Client: The target is a DUF6318 domain-containing protein from Geodermatophilaceae, possibly just one domain of it, and the binder is a nanobody.

Target sequence: MTRRWSLRLLACLGAGALVLTGCSEKQEASDALPSSSSAAPTEDELPPLGPEDMPMPEEARTQDAAGAEAFVRYYIDLINRTSTVMDAKPLRDLSDGCRDCDRIATNTEADGAAGHSYRGGEIEIASFPAPLLKESTASIALRINQAPLSVVDAAGQSIDGGSDAYTDLPAGIGLAWDASRSTWLMTDFTVG

Starting binder: QVQLVESGGGMVQPGGSLRLSCAASGFTFSRFSMSWVRRAPGKGPEWVSVIYPGGGITSYADSVEGRFTISRDNAKNTLYLQMNSLKPEDTALYYCAREGHPLALPLDYWGQGTQVTVSS

Modelled complex:
Amino acid sequence: MTRRWSLRLLACLGAGALVLTGCSEKQEASDALPSSSSAAPTEDELPPLGPEDMPMPEEARTQDAAGAEAFVRYYIDLINRTSTVMDAKPLRDLSDGCRDCDRIATNTEADGAAGHSYRGGEIEIASFPAPLLKESTASIALRINQAPLSVVDAAGQSIDGGSDAYTDLPAGIGLAWDASRSTWLMTDFTVG
Amino acid sequence: QVQLVESGGGMVQPGGSLRLSCAASGFTFSRFSMSWVRRAPGKGPEWVSVIYPGGGITSYADSVEGRFTISRDNAKNTLYLQMNSLKPEDTALYYCAREGHPLALPLDYWGQGTQVTVSS
């Protein structure tokens, strides 16, 4: 009965200033343990989401307006990440039925497979009005800017397929809450 | 400089077929994803289908999947839409459109459209 508990957590190593914790075999607390919530830095963390080099912030993991805003900012950061890493998997993982999200991911995958890469093209949020929330969805009408973008081949030569800068573009966002992972998912991303 | 010219529209009875073409010029056609978009009377634009630069990857709106086939001939700079099992709700002005850069405007150049009318 009780043995199943203890075994898998033997390697509780802390790193950090207050290293006590990964380890917490301690608990015993108070209703039952005040130390709980209070003692160790081991916590009830949600499983991490997003790529290892750019994990999803905890602020995006709440089903409210602040969480929706944080998620959209994070998703835009993931789009911009493609100028550094030609890896679109996070864009697909964090969307559901979002046609333009899939378009961005597929184009990034195709350019990456051809040995192409991107220069510039950073998207910046120019204004972020309050999300319109419903029970399990959110809608946001952003304004964005985008820096000029070049597509380059494996030799570093600029090729057709880039764009000029854009300023003050409308961007319509749809989100749906995924309770199973405690995160928002992009369901609509319409620019222009 | 970029030009997209659609053709092949017409009148057809329900259950019929049409093949649309789009002649492209003024850009390196083989490097761009291409889409078909339609606008039914009194409605806004509705995305129909996209084909990626290599031609092997396609996607369709649910309303046309299984009935329409998008294809391209990069040697002829031509985009195609084969439309089978046409229904009255397919009546629309059909546009060829070039996809913009993946991180920006999704459709940056459009043709003038070709009319498809499905009626008995």

What is the site like?

Consultant: It combines a polar helical face, hydrophobic strand residues and a glycine-rich loop. Every structure here, like every gain or loss, is computed rather than measured. Each candidate edits the best binder so far, the incumbent, and is compared with it.

Client: What happens with Ile57 to Ser and Asp108 to Tyr?

Consultant: Predicted binding is reduced. Ile57 in CDR2 only grazes target Thr106, and Asp108 in CDR3 has no consistent partner. The candidate cannot be placed reliably, so contacts leave the loss unexplained.

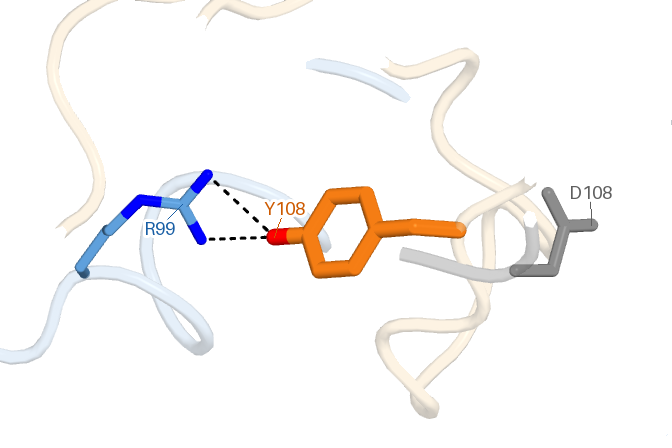
Asp108 to Tyr is shown with target Arg99, with the old side chain gray, the new orange and target residues blue. Here and below, any dashes link polar atoms that lie close in one sampled model; some don't hold up in repeat predictions, and the text doesn't count them.

Client: And Ser33 to Met with Gly100 to Thr?

Consultant: The pair is expected to hurt. Ser33 in CDR1 hydrogen-bonds to target Asn107, while Gly100 in CDR3 makes no lasting contact. Losing the hydroxyl may matter, but the new binding geometry is uncertain.

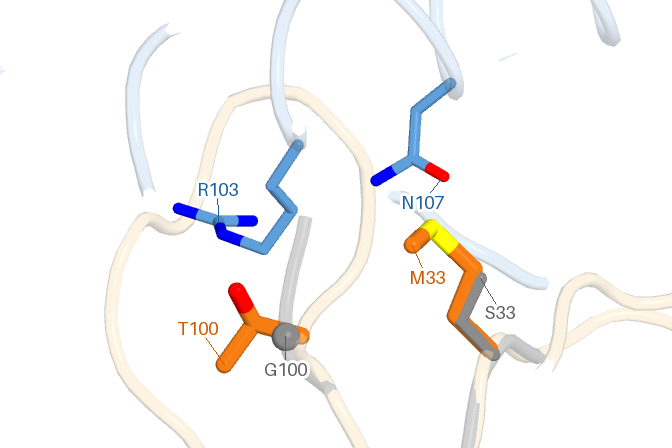
Ser33 to Met and Gly100 to Thr are overlaid on the earlier pose, with target Arg103 and Asn107.

Client: What about Tyr52 to Ala and Leu105 to Val?

Consultant: That is a poorer predicted binder. Tyr52 in CDR2 rests against target Thr106 and Asn107, and Leu105 in CDR3 against target Tyr166, Leu169 and Val191. Shorter side chains plausibly cover less surface, though no dependable pose confirms it.

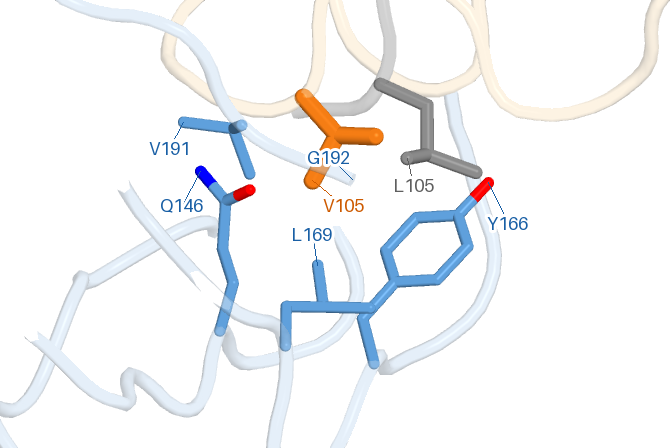
Leu105 to Val appears with target Tyr166, Leu169 and Val191.

Client: How do Glu99 to Trp and Pro106 to Val fare?

Consultant: Predicted affinity increases greatly, and this becomes the incumbent. Both edits lie in CDR3, and the binder shifts on the target. Trp99 lies against target Arg103, as glutamate does, while position 106 leaves that arginine for target Tyr166, Leu169 and Val191. Binder Pro102 gains a backbone hydrogen bond to target Asn107 and contact with target Val151; binder Leu105 loses target Tyr166. Aromatic rings pair well with arginine, and valine suits a hydrophobic patch, so either edit could contribute.

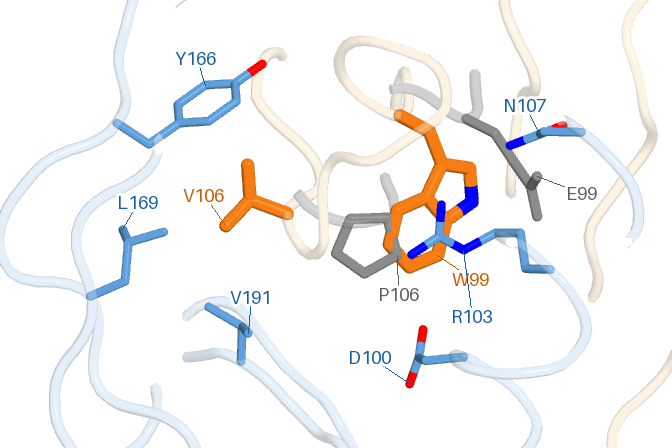
Glu99 to Trp and Pro106 to Val appear with target Arg103, Tyr166, Leu169 and Val191.

Client: What follows from Trp99 to Glu with Ala104 to Gly?

Consultant: Predicted binding is sharply reduced. Glu99 retains contact with target Arg103, adding a salt bridge to it and a hydrogen bond to target Asn107. However, Ala104 in CDR3 has a backbone hydrogen bond to target Arg103 and touches target Tyr166, whereas Gly104 merely skims the helix. A looser loop, the missing ring or both may outweigh the new polar contacts.

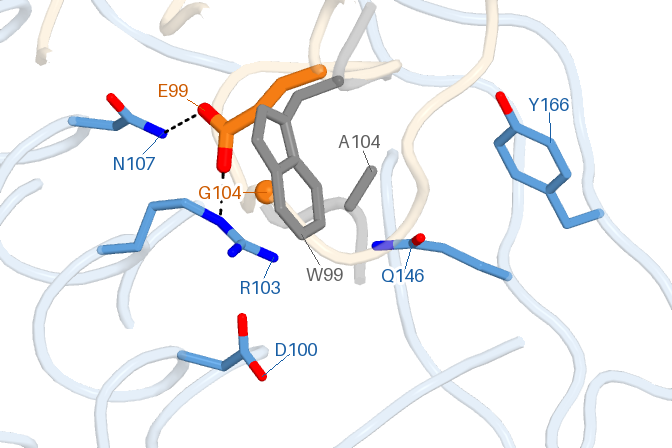
Trp99 to Glu and Ala104 to Gly appear with target Arg103, Asn107 and Tyr166.

Client: And Thr28 to His with Val50 to Tyr?

Consultant: Predicted binding is improved, so both join Trp99 and Val106 in the incumbent. His28 in CDR1 keeps threonine's packing and hydrogen bond with target Asp160. In CDR2, Val50 hardly reaches target Arg103, but Tyr50 lies against it and hydrogen-bonds to target Asn107. Binder Tyr52 trades target Arg103 and Thr106 for target Ala110 and a hydrogen bond to target Asp111. Tyr50's reach seems the likelier explanation, although neither edit is isolated.

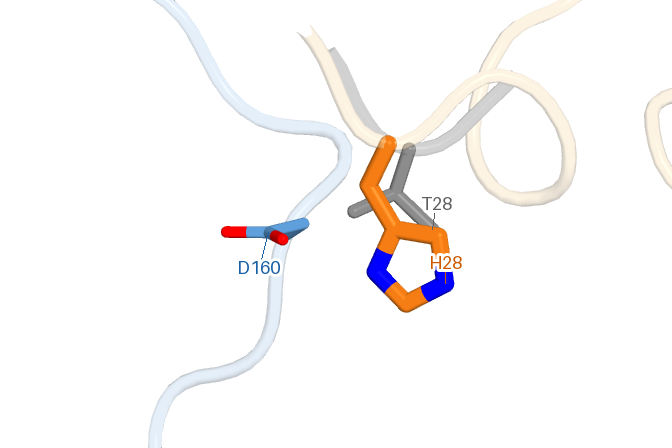
Thr28 to His appears with target Asp160.

Client: What about Tyr50 to Val and Pro102 to Val?

Consultant: They are expected to hurt badly. Val50 lacks the ring and hydroxyl that meet target Arg103 and Asn107. Pro102 in CDR3 sits against target Tyr118 and Val151 and may brace the loop. Where either valine would settle is unclear.

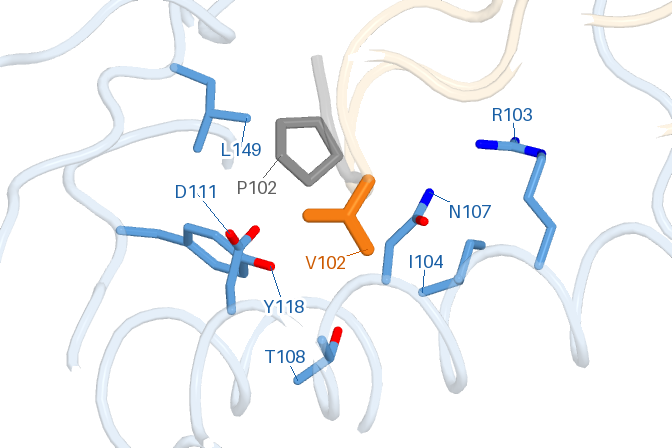
Pro102 to Val appears with target Asn107, Asp111 and Tyr118.

Client: How about Trp99 to Glu with Asp108 to Glu?

Consultant: Predicted affinity decreases steeply. The ring beside target Arg103 disappears, and lengthening Asp108 may disturb the hydrogen bond and packing it now has with target Tyr166. Without a trustworthy pose, these explanations remain tentative.

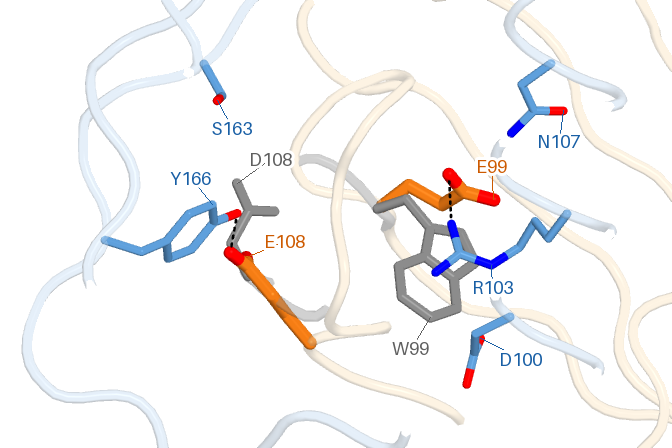
Trp99 to Glu and Asp108 to Glu appear with target Arg103 and Tyr166.

Client: What do Phe32 to Tyr and Leu103 to Phe do?

Consultant: They give a much poorer predicted binder. Tyr32 in CDR1 keeps the contact with target Gly161 and adds a hydrogen bond to the backbone of target Gly162. Phe103 in CDR3 retains target Tyr118 and Leu149 and reaches target Ile79, Ser83 and Ile104, but loses leucine's backbone hydrogen bond to target Gln146. The ring may displace the loop, so extra contact need not mean a better fit.

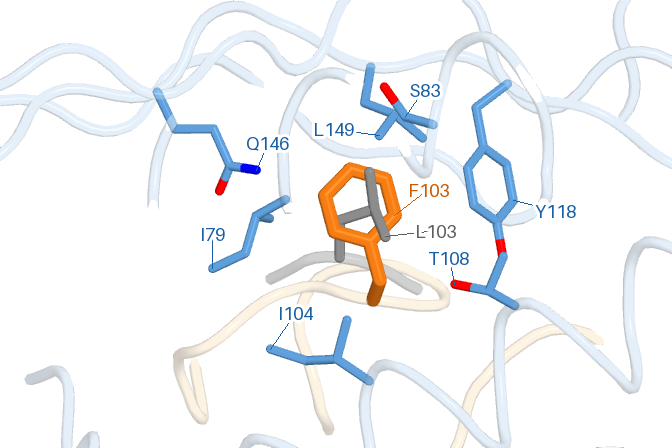
Leu103 to Phe appears with target Ile79, Tyr118, Gln146 and Leu149.

Client: And Leu105 to Trp with Asp108 to Arg?

Consultant: Predicted binding is greatly reduced. Leu105 nestles against target Ile104, Phe189 and Val191; tryptophan keeps those and extends to target Ile79, Asp100 and Ile123. Arg108 still touches target Tyr166 but lacks aspartate's hydrogen bond, and binder His101 loses target Gln146. Crowding, the lost bond or the reversed charge could be responsible.

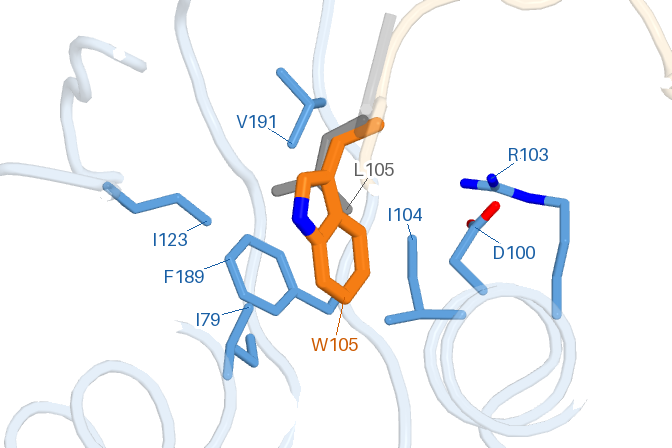
Leu105 to Trp appears with target Asp100, Ile104, Phe189 and Val191.

Client: What about Phe32 to Gln and Leu105 to Tyr?

Consultant: This pair is expected to hurt considerably. Gln32 only brushes target Gly161, where phenylalanine sits closely. Tyr105 reaches the same wider surface as tryptophan. Both aromatic replacements fare poorly, suggesting leucine fits better, though each comes with another edit.

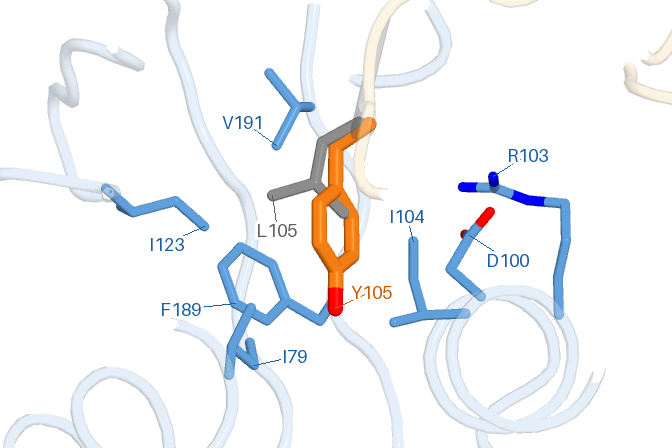
Leu105 to Tyr appears with target Ile79, Ile104, Ile123 and Phe189.

Client: How do Pro102 to Thr and Val106 to Gly fare?

Consultant: Predicted affinity decreases markedly. The edits remove the proline ring facing target Tyr118 and Val151 and the side chain covering target Tyr166 and Leu169. CDR3 probably becomes more flexible too, but its new contacts cannot be assigned.

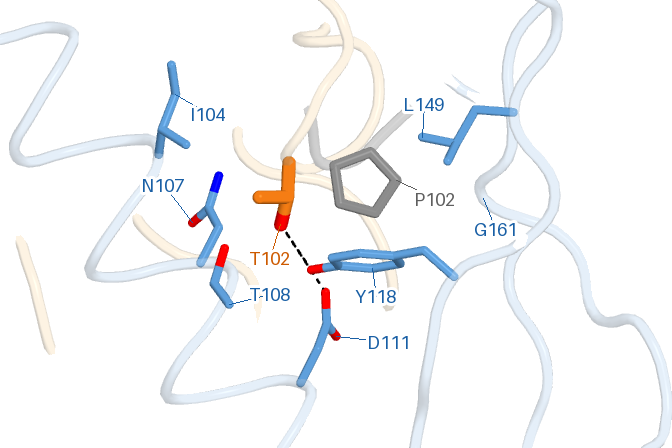
Pro102 to Thr appears with target Asn107, Tyr118 and Leu149.

Client: And Tyr52 to Met with Pro102 to Asn?

Consultant: The candidate is a far poorer predicted binder. Met52 loses tyrosine's contact with target Asn107 and hydrogen bond to target Asp111, scarcely reaching target Ala110. Asn102 preserves proline's contacts and adds hydrogen bonds to target Asp111 and Gly161, while binder His28 loses its bond to target Asp160. The new bonds may not repay the loss of aromatic packing or loop rigidity.

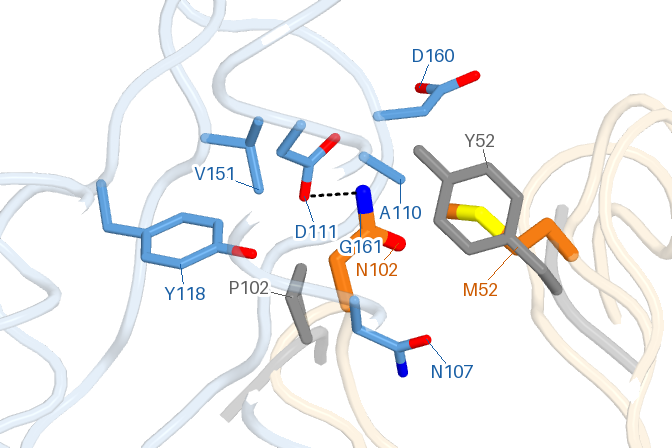
Tyr52 to Met and Pro102 to Asn appear with target Asn107, Ala110, Asp111 and Gly161.

Client: What happens with Tyr50 to Val and Val106 to Pro?

Consultant: Predicted binding is strongly reduced. Val50 loses hold of target Arg103 and Asn107, and binder Tyr52 slips back to target Thr106, giving up target Ala110 and Asp111. Pro106 still covers target Tyr166 and Leu169 and adds target Val191, although binder Leu105 loses target Ile104. The contacts point more toward position 50, without clearing proline.

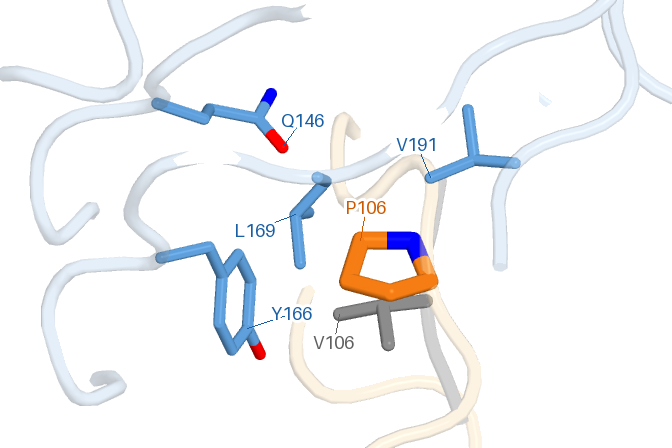
Val106 to Pro appears with target Tyr166, Leu169 and Val191.

Client: What about His101 to Ile with Val106 to Met?

Consultant: Predicted affinity decreases substantially. His101 in CDR3 fits among target Gln146, Leu149 and Gly162, and Val106 against target Tyr166 and Leu169. Branched isoleucine or longer methionine may suit those spaces less well, but no reliable pose settles it.

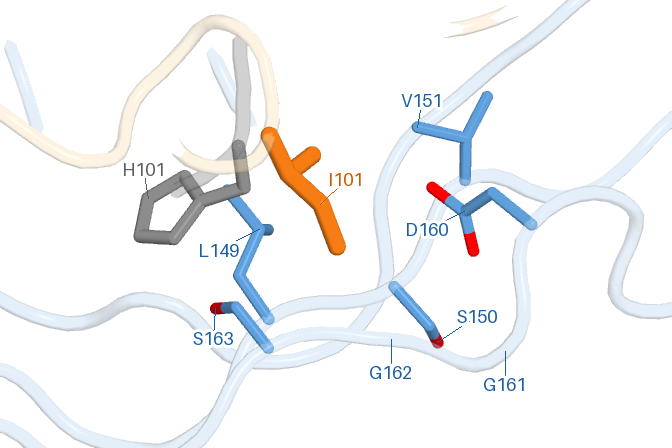
His101 to Ile appears with target Leu149, Val151 and Gly162.

Client: Which design is best overall?

Consultant: The incumbent carrying Thr28 to His, Val50 to Tyr, Glu99 to Trp and Pro106 to Val. It is a far better predicted binder than the start, with a confidently modelled interface.

Final binder: QVQLVESGGGMVQPGGSLRLSCAASGFHFSRFSMSWVRRAPGKGPEWVSYIYPGGGITSYADSVEGRFTISRDNAKNTLYLQMNSLKPEDTALYYCARWGHPLALVLDYWGQGTQVTVSS

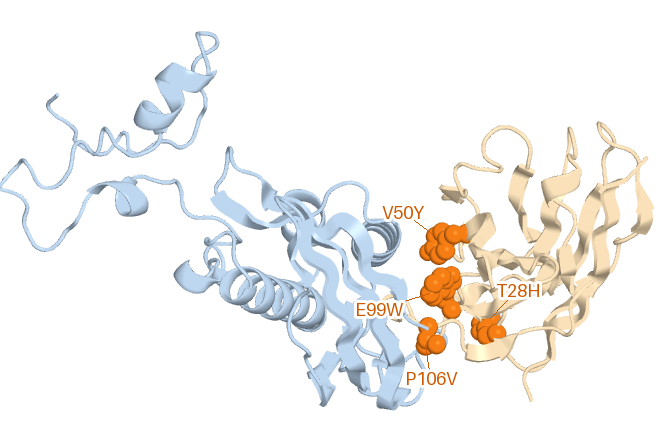
The whole final complex shows the target pale blue, the binder pale orange and side chains differing from the start as orange spheres.

Client: So what does this target want?

Consultant: The predictions favor aromatics along the helical face: binder Trp99 and Tyr50 against target Arg103, with binder Tyr50 and Tyr52 hydrogen-bonding to target Asn107 and Asp111, respectively. Over the hydrophobic strands, they favor modestly sized nonpolar residues in CDR3, namely Pro102, Leu103, Leu105 and Val106, with backbone hydrogen bonds from binder Pro102, Leu103 and Ala104. At the edges, binder His28, Arg31, Phe32 and His101 meet the glycine-rich loop, and binder Asp108 bonds to target Tyr166.

They disfavor aromatics at binder positions 103 and 105, glycine at 104 or 106, replacing Pro102, and removing the rings at 50, 52 or 99. Because the edits come in pairs, each of these preferences is an inference.